The target is a viral A-type inclusion protein from Flavobacteriaceae.

Target sequence: MKYILLVLFTACLLSGSSCKEEKKVEEPSQMEEVMNIHDEVMPKMGTLGKLVGQLKPIADSLGAESIEAKAMKDLQDANKAMMDWMQGFGNRFDVEEIMKGKELSEEKKKWLKEEEDKVNKVKADINSSIEKAQEILNTQ

Starting nanobody, numbered sequentially rather than by an antibody scheme: QLQLVESGGGLVQAGGSMRLSCAASGTIFAFTMGWHRQAPGKQRELVAKIFFNLKDYDDSVKGRFTISRDNTKNTVYLQMNSLKVEDTAVYYCAASEGMLGDSYYWGQGTQVTVSS

In silico complex, binder last:
Amino acid sequence: MKYILLVLFTACLLSGSSCKEEKKVEEPSQMEEVMNIHDEVMPKMGTLGKLVGQLKPIADSLGAESIEAKAMKDLQDANKAMMDWMQGFGNRFDVEEIMKGKELSEEKKKWLKEEEDKVNKVKADINSSIEKAQEILNTQ
Amino acid sequence: QLQLVESGGGLVQAGGSMRLSCAASGTIFAFTMGWHRQAPGKQRELVAKIFFNLKDYDDSVKGRFTISRDNTKNTVYLQMNSLKVEDTAVYYCAASEGMLGDSYYWGQGTQVTVSS
């Protein structure tokens, strides 16, 4: 079975450019790109929680107008934005579209572009809130 | 390391019901959680998976099995109704980081035996 399949692949490669064009599926779909952004960001959610835990006693001591309290709020807002994005995304797309590669309608392709822009903004906010909190904690 | 511990397996008659639980050692919110099964002499196969509010099932169990989770208890469930002898297998809980991650954490498995 495996050797028969290898022979068929070899014959296909010798057939030239038509096999090359049929194998152009190597590029990630736009859905896969959006989900890659999501998967890049999700491990950072633990970091958000840790930093809030470190900032909270300082912020409670120094008050709501302190840079520590503002940094903590930015972390909390970024966390909420990611949770809200995931809920909204799951309401717009179904399991066939997200997990099984079902082709999107033209309307849903436009929705997906909107969701890509939103998740990139969430990623930027998560990254900046982490960086700011770490800088503040390093000057303690 | 996320650790997973299954429970709830055992012997049940065909047509019966059973609920499996998978307790996680940490937060499961960011994971795709799933149940897999392996019958004797067969390869392990996906039964059901859940990511946030999205659920997916193998066709052989659709309408009979329900996956759910409780993020506050870090626990995933598999409710199995209308059980068939063909459902006999070791059931494994699994976790994957994100929807596209290849890293899996596995439980030890729990035996489900459906007698006629």

Every structure and binding outcome here is predicted by computation, and none is measured.

Q: The starting nanobody has no reliable placement on the target, so its contacts are unknown. What does Leu54Tyr/Gly98Asn/Gly101Lys, spanning its CDR2 and CDR3 loops, do?

A: It is computed to be unfavorable, and the starting design remains the parent sequence, on which the next replacements are made. With an added ring and side chains in place of the glycines, the binder still has no settled position, so contacts cannot explain the decline.

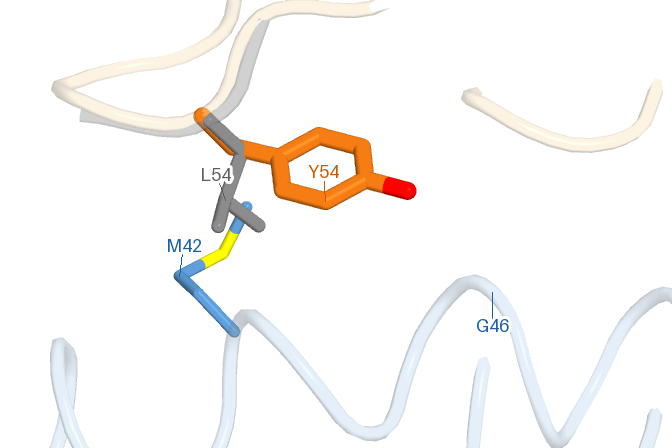
Leu54Tyr is overlaid near target Met42 and Gly46, with the old side chain gray, the new one orange and target residues blue. Throughout, dashed lines are the polar contacts of just the one model drawn; some don't hold up in repeat predictions, and the text doesn't count them.

Q: Phe29Trp/Phe52Val/Leu54Asn enlarges a CDR1 ring and cuts hydrophobic bulk from CDR2, again at positions with no known partners. How does it fare?

A: The modelled interaction gets weaker, and the replacements are dropped. The placement stays too uncertain to suggest why.

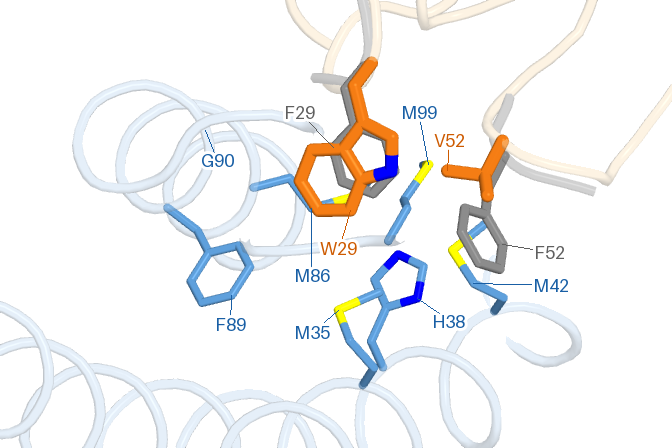
Phe29Trp/Phe52Val is overlaid near target Met35, Met42, Met86 and Phe89.

Q: Leu100Arg/Asp102Pro adds a positive charge to CDR3 and swaps a negative one for a rigid ring. Neither old residue has an assignable contact. What follows?

A: The pair is predicted to be very helpful, and this variant becomes the parent sequence. The binder now takes a definite position. Its Arg100 forms salt bridges with target Glu32 and Asp39, hydrogen-bonds to Asn36, and lies against target Met35, Asp39 and Met99. Arginine plausibly suits this patch by offering a charged tip to the acids and a long stem to the methionines. Binder Pro102 makes no lasting contact but may shape the loop, so the credit cannot be divided.

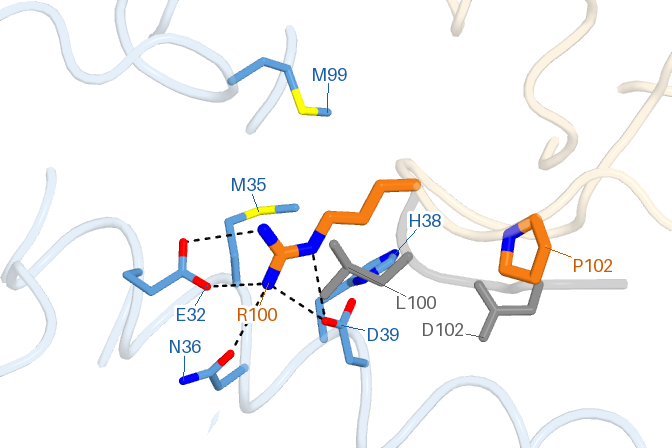
Leu100Arg/Asp102Pro is overlaid near target Glu32, Met35, Asn36 and Asp39.

Q: Binder Met99 nestles among target Met35, His38, Trp85, Met86 and Phe89, with a backbone hydrogen bond to His38. Binder Gly101 has no regular partner. What is the effect of Met99Ile/Gly101Lys?

A: The modelled interaction gets much weaker. The binder shifts, leaving Ile99 against only target Met35 and Met99. New contacts form elsewhere, but binder Arg100 loses its bond to Asn36 and its packing against Asp39. Leaving the aromatic patch probably costs more than the shift returns, though either replacement could be the cause.

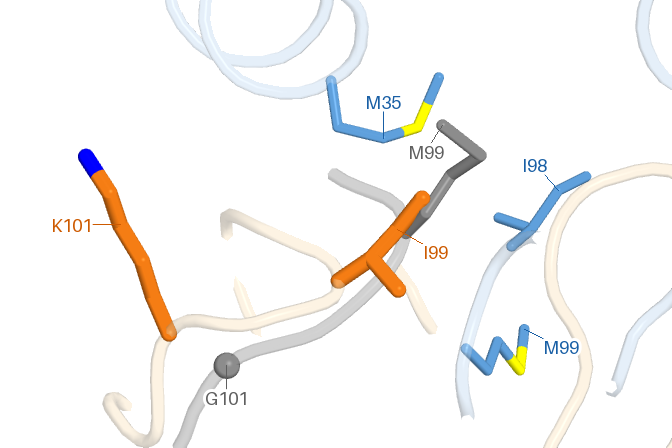
Met99Ile/Gly101Lys is overlaid near target Met35, Ile98 and Met99.

Q: Binder Lys55 grazes target Val95, Glu97 grazes target Met42, and binder Met99 occupies the patch around target Phe89. What does Lys55Thr/Glu97Gln/Met99Ile bring?

A: It is computed to be strongly unfavorable, so the parent sequence stands. The binder loses its defined placement. Two charges and a well-packed side chain change together, and no single one can be blamed.

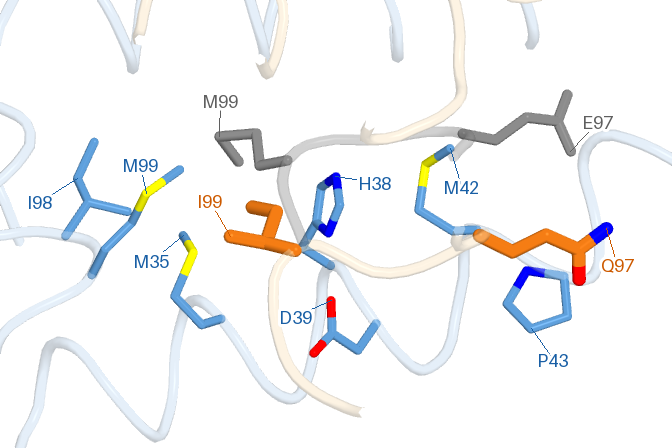
Glu97Gln/Met99Ile is shown with target Met35, His38, Asp39 and Met42.

Q: Binder Phe29 rests on target Met83, while Gly98 brushes target His38, Met42 and Met86. How does Phe29Tyr/Gly98Trp compare?

A: This round is predicted to be very harmful. Tyr29 keeps Met83 and hydrogen-bonds to target Gln87, Trp98 meets target Met42 and Pro43, and CDR2 gains contacts. However, binder Met99 loses its backbone bond to His38, and Arg100 no longer packs against Asp39. A bulky ring in place of glycine may disturb neighbors that matter more than the added contacts.

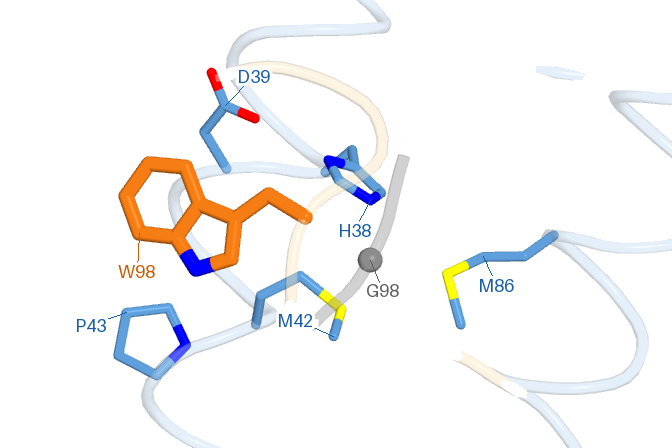
Gly98Trp is shown with target His38, Met42, Pro43 and Met86.

Q: Binder Leu54 lies against target Gly90 and Asp94, and Glu97 just reaches target Met42. What happens with Leu54Phe/Glu97Arg?

A: The modelled interaction becomes far weaker, with no dependable binding position. The ring may fit poorly against the target backbone at Gly90, or the charge reversal may unsettle CDR3.

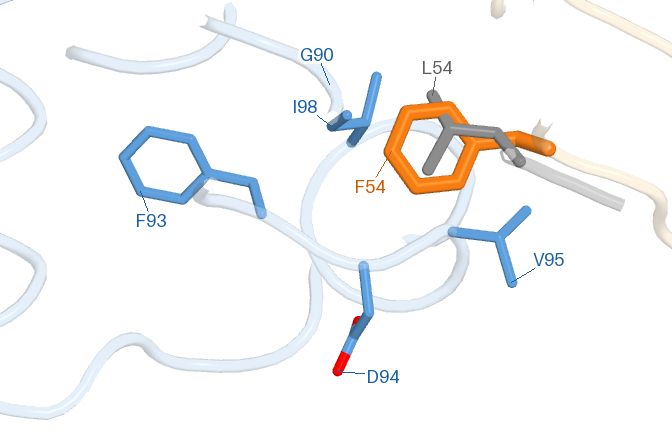
Leu54Phe is shown with target Gly90, Asp94 and Ile98.

Q: Binder Lys55 makes glancing contact with target Val95, and Gly101 touches nothing consistently. What comes of Lys55Thr/Gly101Lys?

A: The pair is computed to be highly unfavorable, and the binder no longer docks convincingly. The sparse old contacts do not explain this. Both replacements appeared in earlier losing sets, so an effect on loop shape is possible.

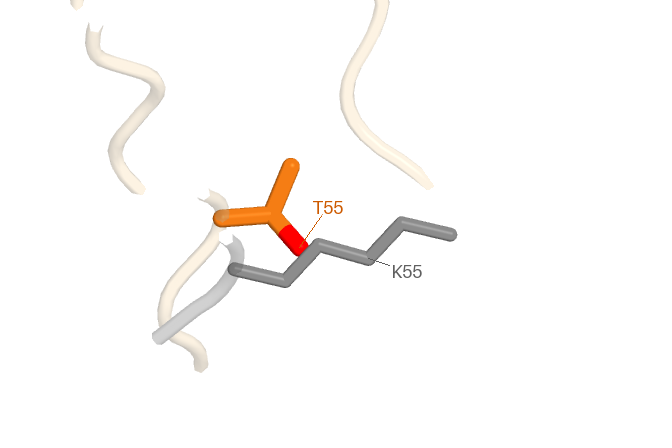
Lys55Thr is shown with no target residue close enough to draw.

Q: Binder Phe29 touches target Met83, Asp56 touches target Val95 and pairs with target Lys100, and binder Arg100 bridges to Glu32 and Asp39. How does Phe29Tyr/Asp56Gly/Arg100Tyr fare?

A: It is predicted to be very harmful, and no clear placement survives. Glycine and tyrosine cannot supply the salt bridges of the residues they replace, which is the likeliest reason.

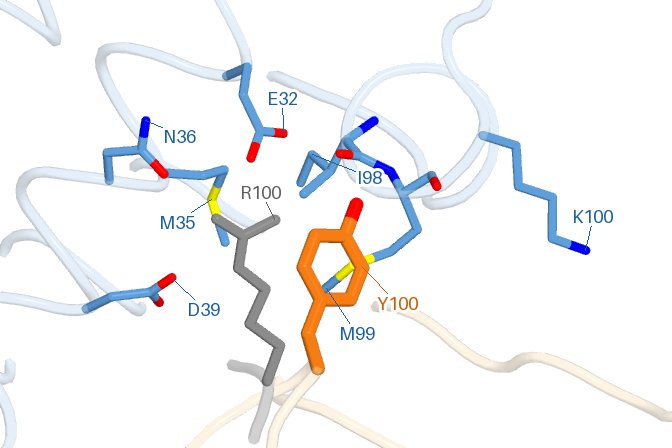
Arg100Tyr is superposed on the parent complex near target Glu32, Met35 and Asp39.

Q: Lys55Arg/Asp56Pro/Arg100Phe changes the same salt-bridging binder residues, along with the lysine that skims target Val95. What is the result?

A: The modelled interaction gets much weaker, and the binder's position becomes uncertain. Phenylalanine could suit the target's methionines but offers its acids no charge. Proline also removes the partner of target Lys100 and may bend CDR2.

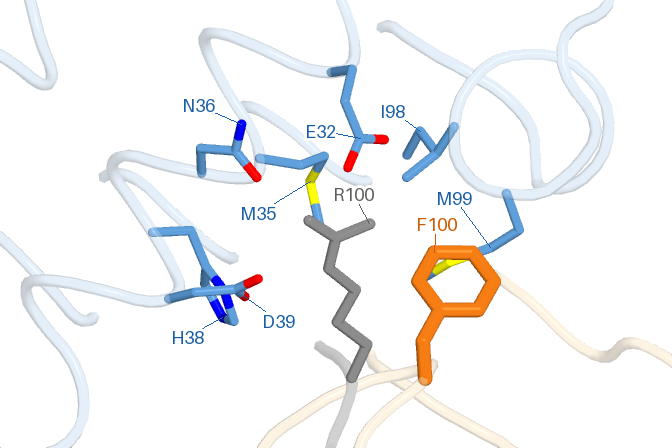
Arg100Phe is superposed on the parent complex near target Glu32, Met35 and Asp39.

Q: Phe29Ile/Met99Ser/Arg100Ile alters the binder's contacts with target Met83, the Phe89 patch, and Glu32 and Asp39, respectively. Which way does it go?

A: The set is computed to be strongly unfavorable, leaving no trustworthy arrangement. Serine is probably too small and polar for the hydrophobic patch, while isoleucine at 100 cannot pair with acids. The lost ring at 29 may add to the cost.

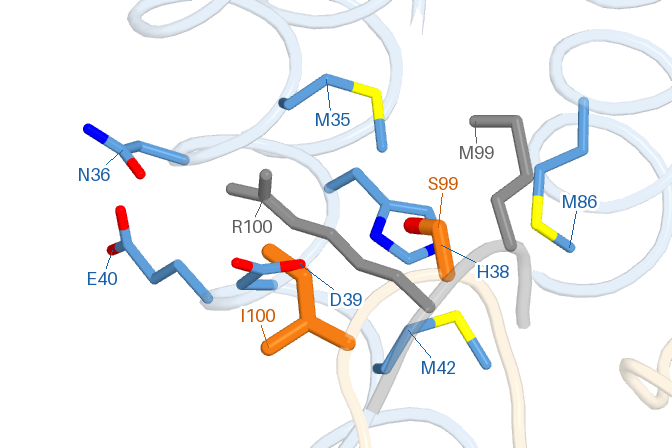
Met99Ser/Arg100Ile is superposed on the parent complex near target Met35, His38 and Asp39.

Q: Binder Phe51 leans on target Met86, and Arg100 engages target Glu32, Asn36 and Asp39. What does Phe51Tyr/Arg100Gln do?

A: It is predicted to be very harmful, and the binder fails to settle. Glutamine can hydrogen-bond but has no charge, hinting that polarity alone is insufficient at 100. The new hydroxyl near Met86 could also be responsible.

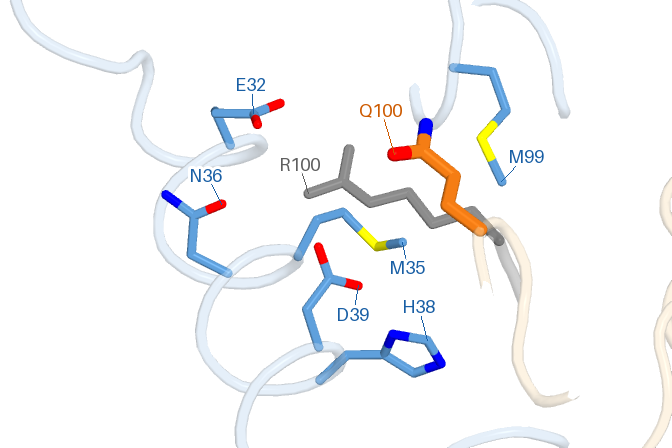
Arg100Gln is superposed on the parent complex near target Glu32, Asn36 and Asp39.

Q: Binder Asp56 meets target Val95 and Lys100, while Glu97 lightly touches target Met42. What about Asp56Asn/Glu97Gly?

A: The modelled interaction gets far weaker, with no well-defined complex. Asparagine keeps aspartate's size but gives up the salt bridge, and glycine may loosen CDR3. Either could account for the loss.

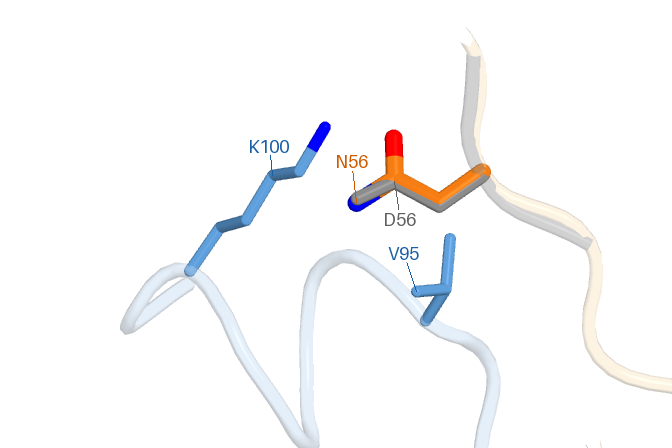
Asp56Asn is superposed on the parent complex near target Val95 and Lys100.

Q: Binder Phe52 contacts target Gln87, Glu97 skims target Met42, and binder Met99 sits by target His38, Trp85 and Phe89. How does Phe52Thr/Glu97Leu/Met99Leu turn out?

A: It is computed to be highly unfavorable, and the parent sequence is kept. The binder moves, placing Thr52 on target Met86, Leu97 on Met42, and Leu99 on target Met35, Ile98 and Met99. Binder Arg100 loses Met35 and Asn36. As in the earlier shift, fresh hydrophobic contacts apparently fail to make up for leaving the aromatic patch.

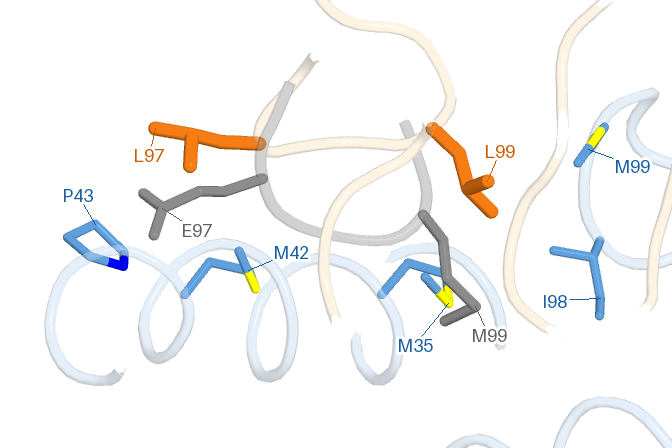
Glu97Leu/Met99Leu is overlaid near target Met35, Met42, Ile98 and Met99.

Q: Binder Phe31 has no regular partner, Glu97 skims target Met42, and binder Met99 sits in the aromatic patch, its backbone bonded to target His38. How does Phe31Pro/Glu97Gln/Met99Ile turn out?

A: The modelled interaction gets stronger, and all three replacements enter the parent sequence. Pro31 presses against target Met42 and Met86, while Gln97 touches Met42 and hydrogen-bonds to its backbone. Ile99 holds target Met35, His38 and Phe89, and its backbone bonds to Asp39.

Elsewhere, binder Lys49 gains target Met99, Phe52 gains Met86, and Asn53 bonds to the backbone of Gly90. Binder Lys62 no longer sits near the like charge of target Lys100, although binder Ala30 loses Met83 and Arg100 loses its bond to Asn36.

Glu97Gln/Met99Ile fared badly alongside Lys55Thr, so context matters. Proline may let the binder seat more snugly, keeping Lys55 may be important, or both.

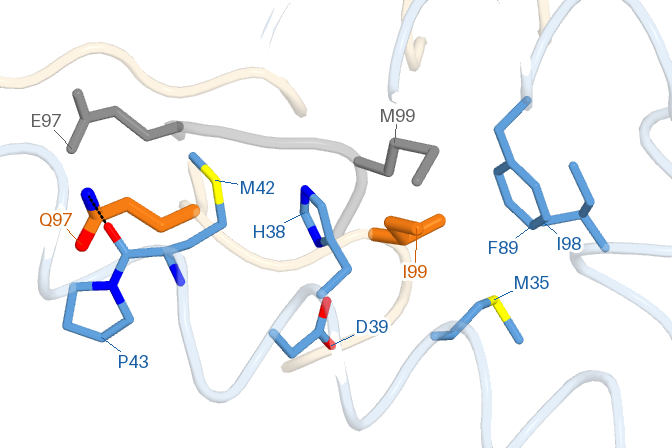
Glu97Gln/Met99Ile is shown with target His38, Asp39, Met42 and Phe89.

Q: Neither Ser103 nor Tyr104 in the binder's CDR3 keeps contact with the target. What is the effect of Ser103Tyr/Tyr104Glu?

A: The pair is predicted to be helpful and joins the parent sequence. Neither new residue touches the target consistently, and binder Gln97 loses its packing against Met42 while keeping the hydrogen bond. The contacts do not explain the gain, which might come from loop conformation.

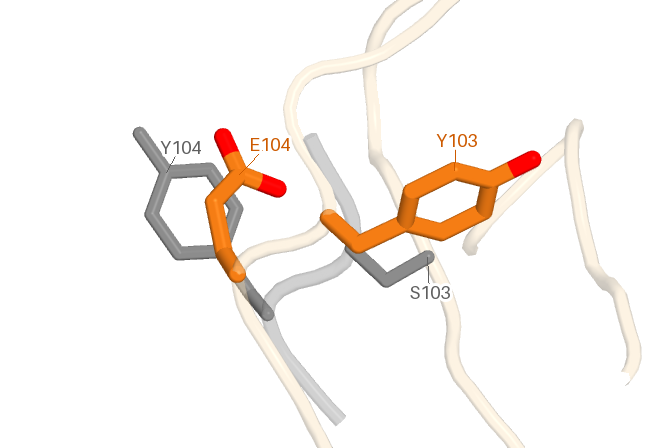
Ser103Tyr/Tyr104Glu is shown with no target residue near enough to draw.

Q: Binder Pro31 rests on target Met42 and Met86, and Gln97 bonds to the backbone of Met42. What follows from Pro31Leu/Gln97Trp?

A: It is computed to be strongly unfavorable and is discarded. The binder loses its reliable placement, perhaps because larger side chains crowd Met42 and the glutamine's hydrogen bond is gone.

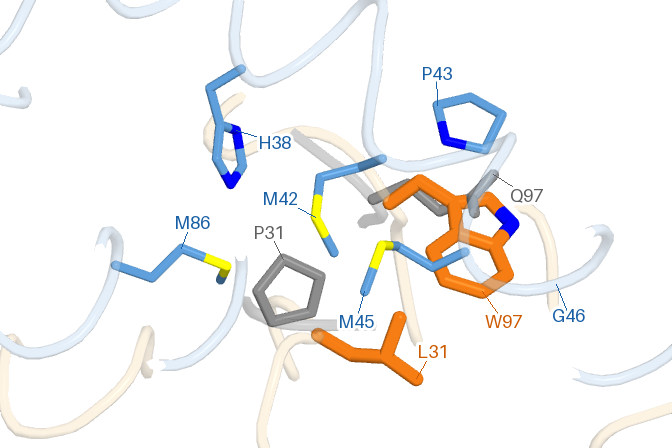
Pro31Leu/Gln97Trp is shown with target His38, Met42, Pro43 and Met86.

The best design overall carries Phe31Pro/Glu97Gln/Met99Ile/Leu100Arg/Asp102Pro/Ser103Tyr/Tyr104Glu. Its interface is confidently predicted, and its modelled interaction is much stronger than that of the starting nanobody.

Final sequence: QLQLVESGGGLVQAGGSMRLSCAASGTIFAPTMGWHRQAPGKQRELVAKIFFNLKDYDDSVKGRFTISRDNTKNTVYLQMNSLKVEDTAVYYCAASQGIRGPYEYWGQGTQVTVSS

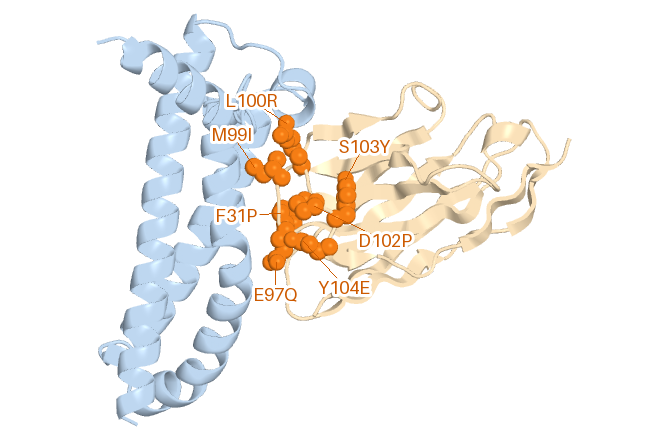
The final complex is shown with the target pale blue, the binder pale orange and side chains that differ from the start as orange spheres.

The predictions favor a binder that covers this target's methionine-rich surface and pairs with the charges beside it. In CDR3, they favor arginine at 100, reaching target Glu32 while lying along target Met35 and Met99. Position 99 calls for a hydrophobic side chain seated among target Met35, His38, Trp85 and Phe89, either methionine or, in a suitable context, isoleucine. Glutamine at 97 and a compact proline at 31 together engage target Met42.

Binder phenylalanines at 29, 51 and 52 cover the surface around target Met83 and Met86, and binder Lys49 adds packing against target Met99. Binder Asn53 bonds to the backbone of target Gly90, Leu54 lies beside it, and an acidic Asp56 pairs with target Lys100.

The predictions disfavor sets of replacements that remove the charge at binder position 56 or 100, put tryptophan at 97 or 98, introduce Thr55 or Lys101, or draw residue 99 away from the aromatic patch. Because every round changes several residues, these preferences are best supported in the combinations tried.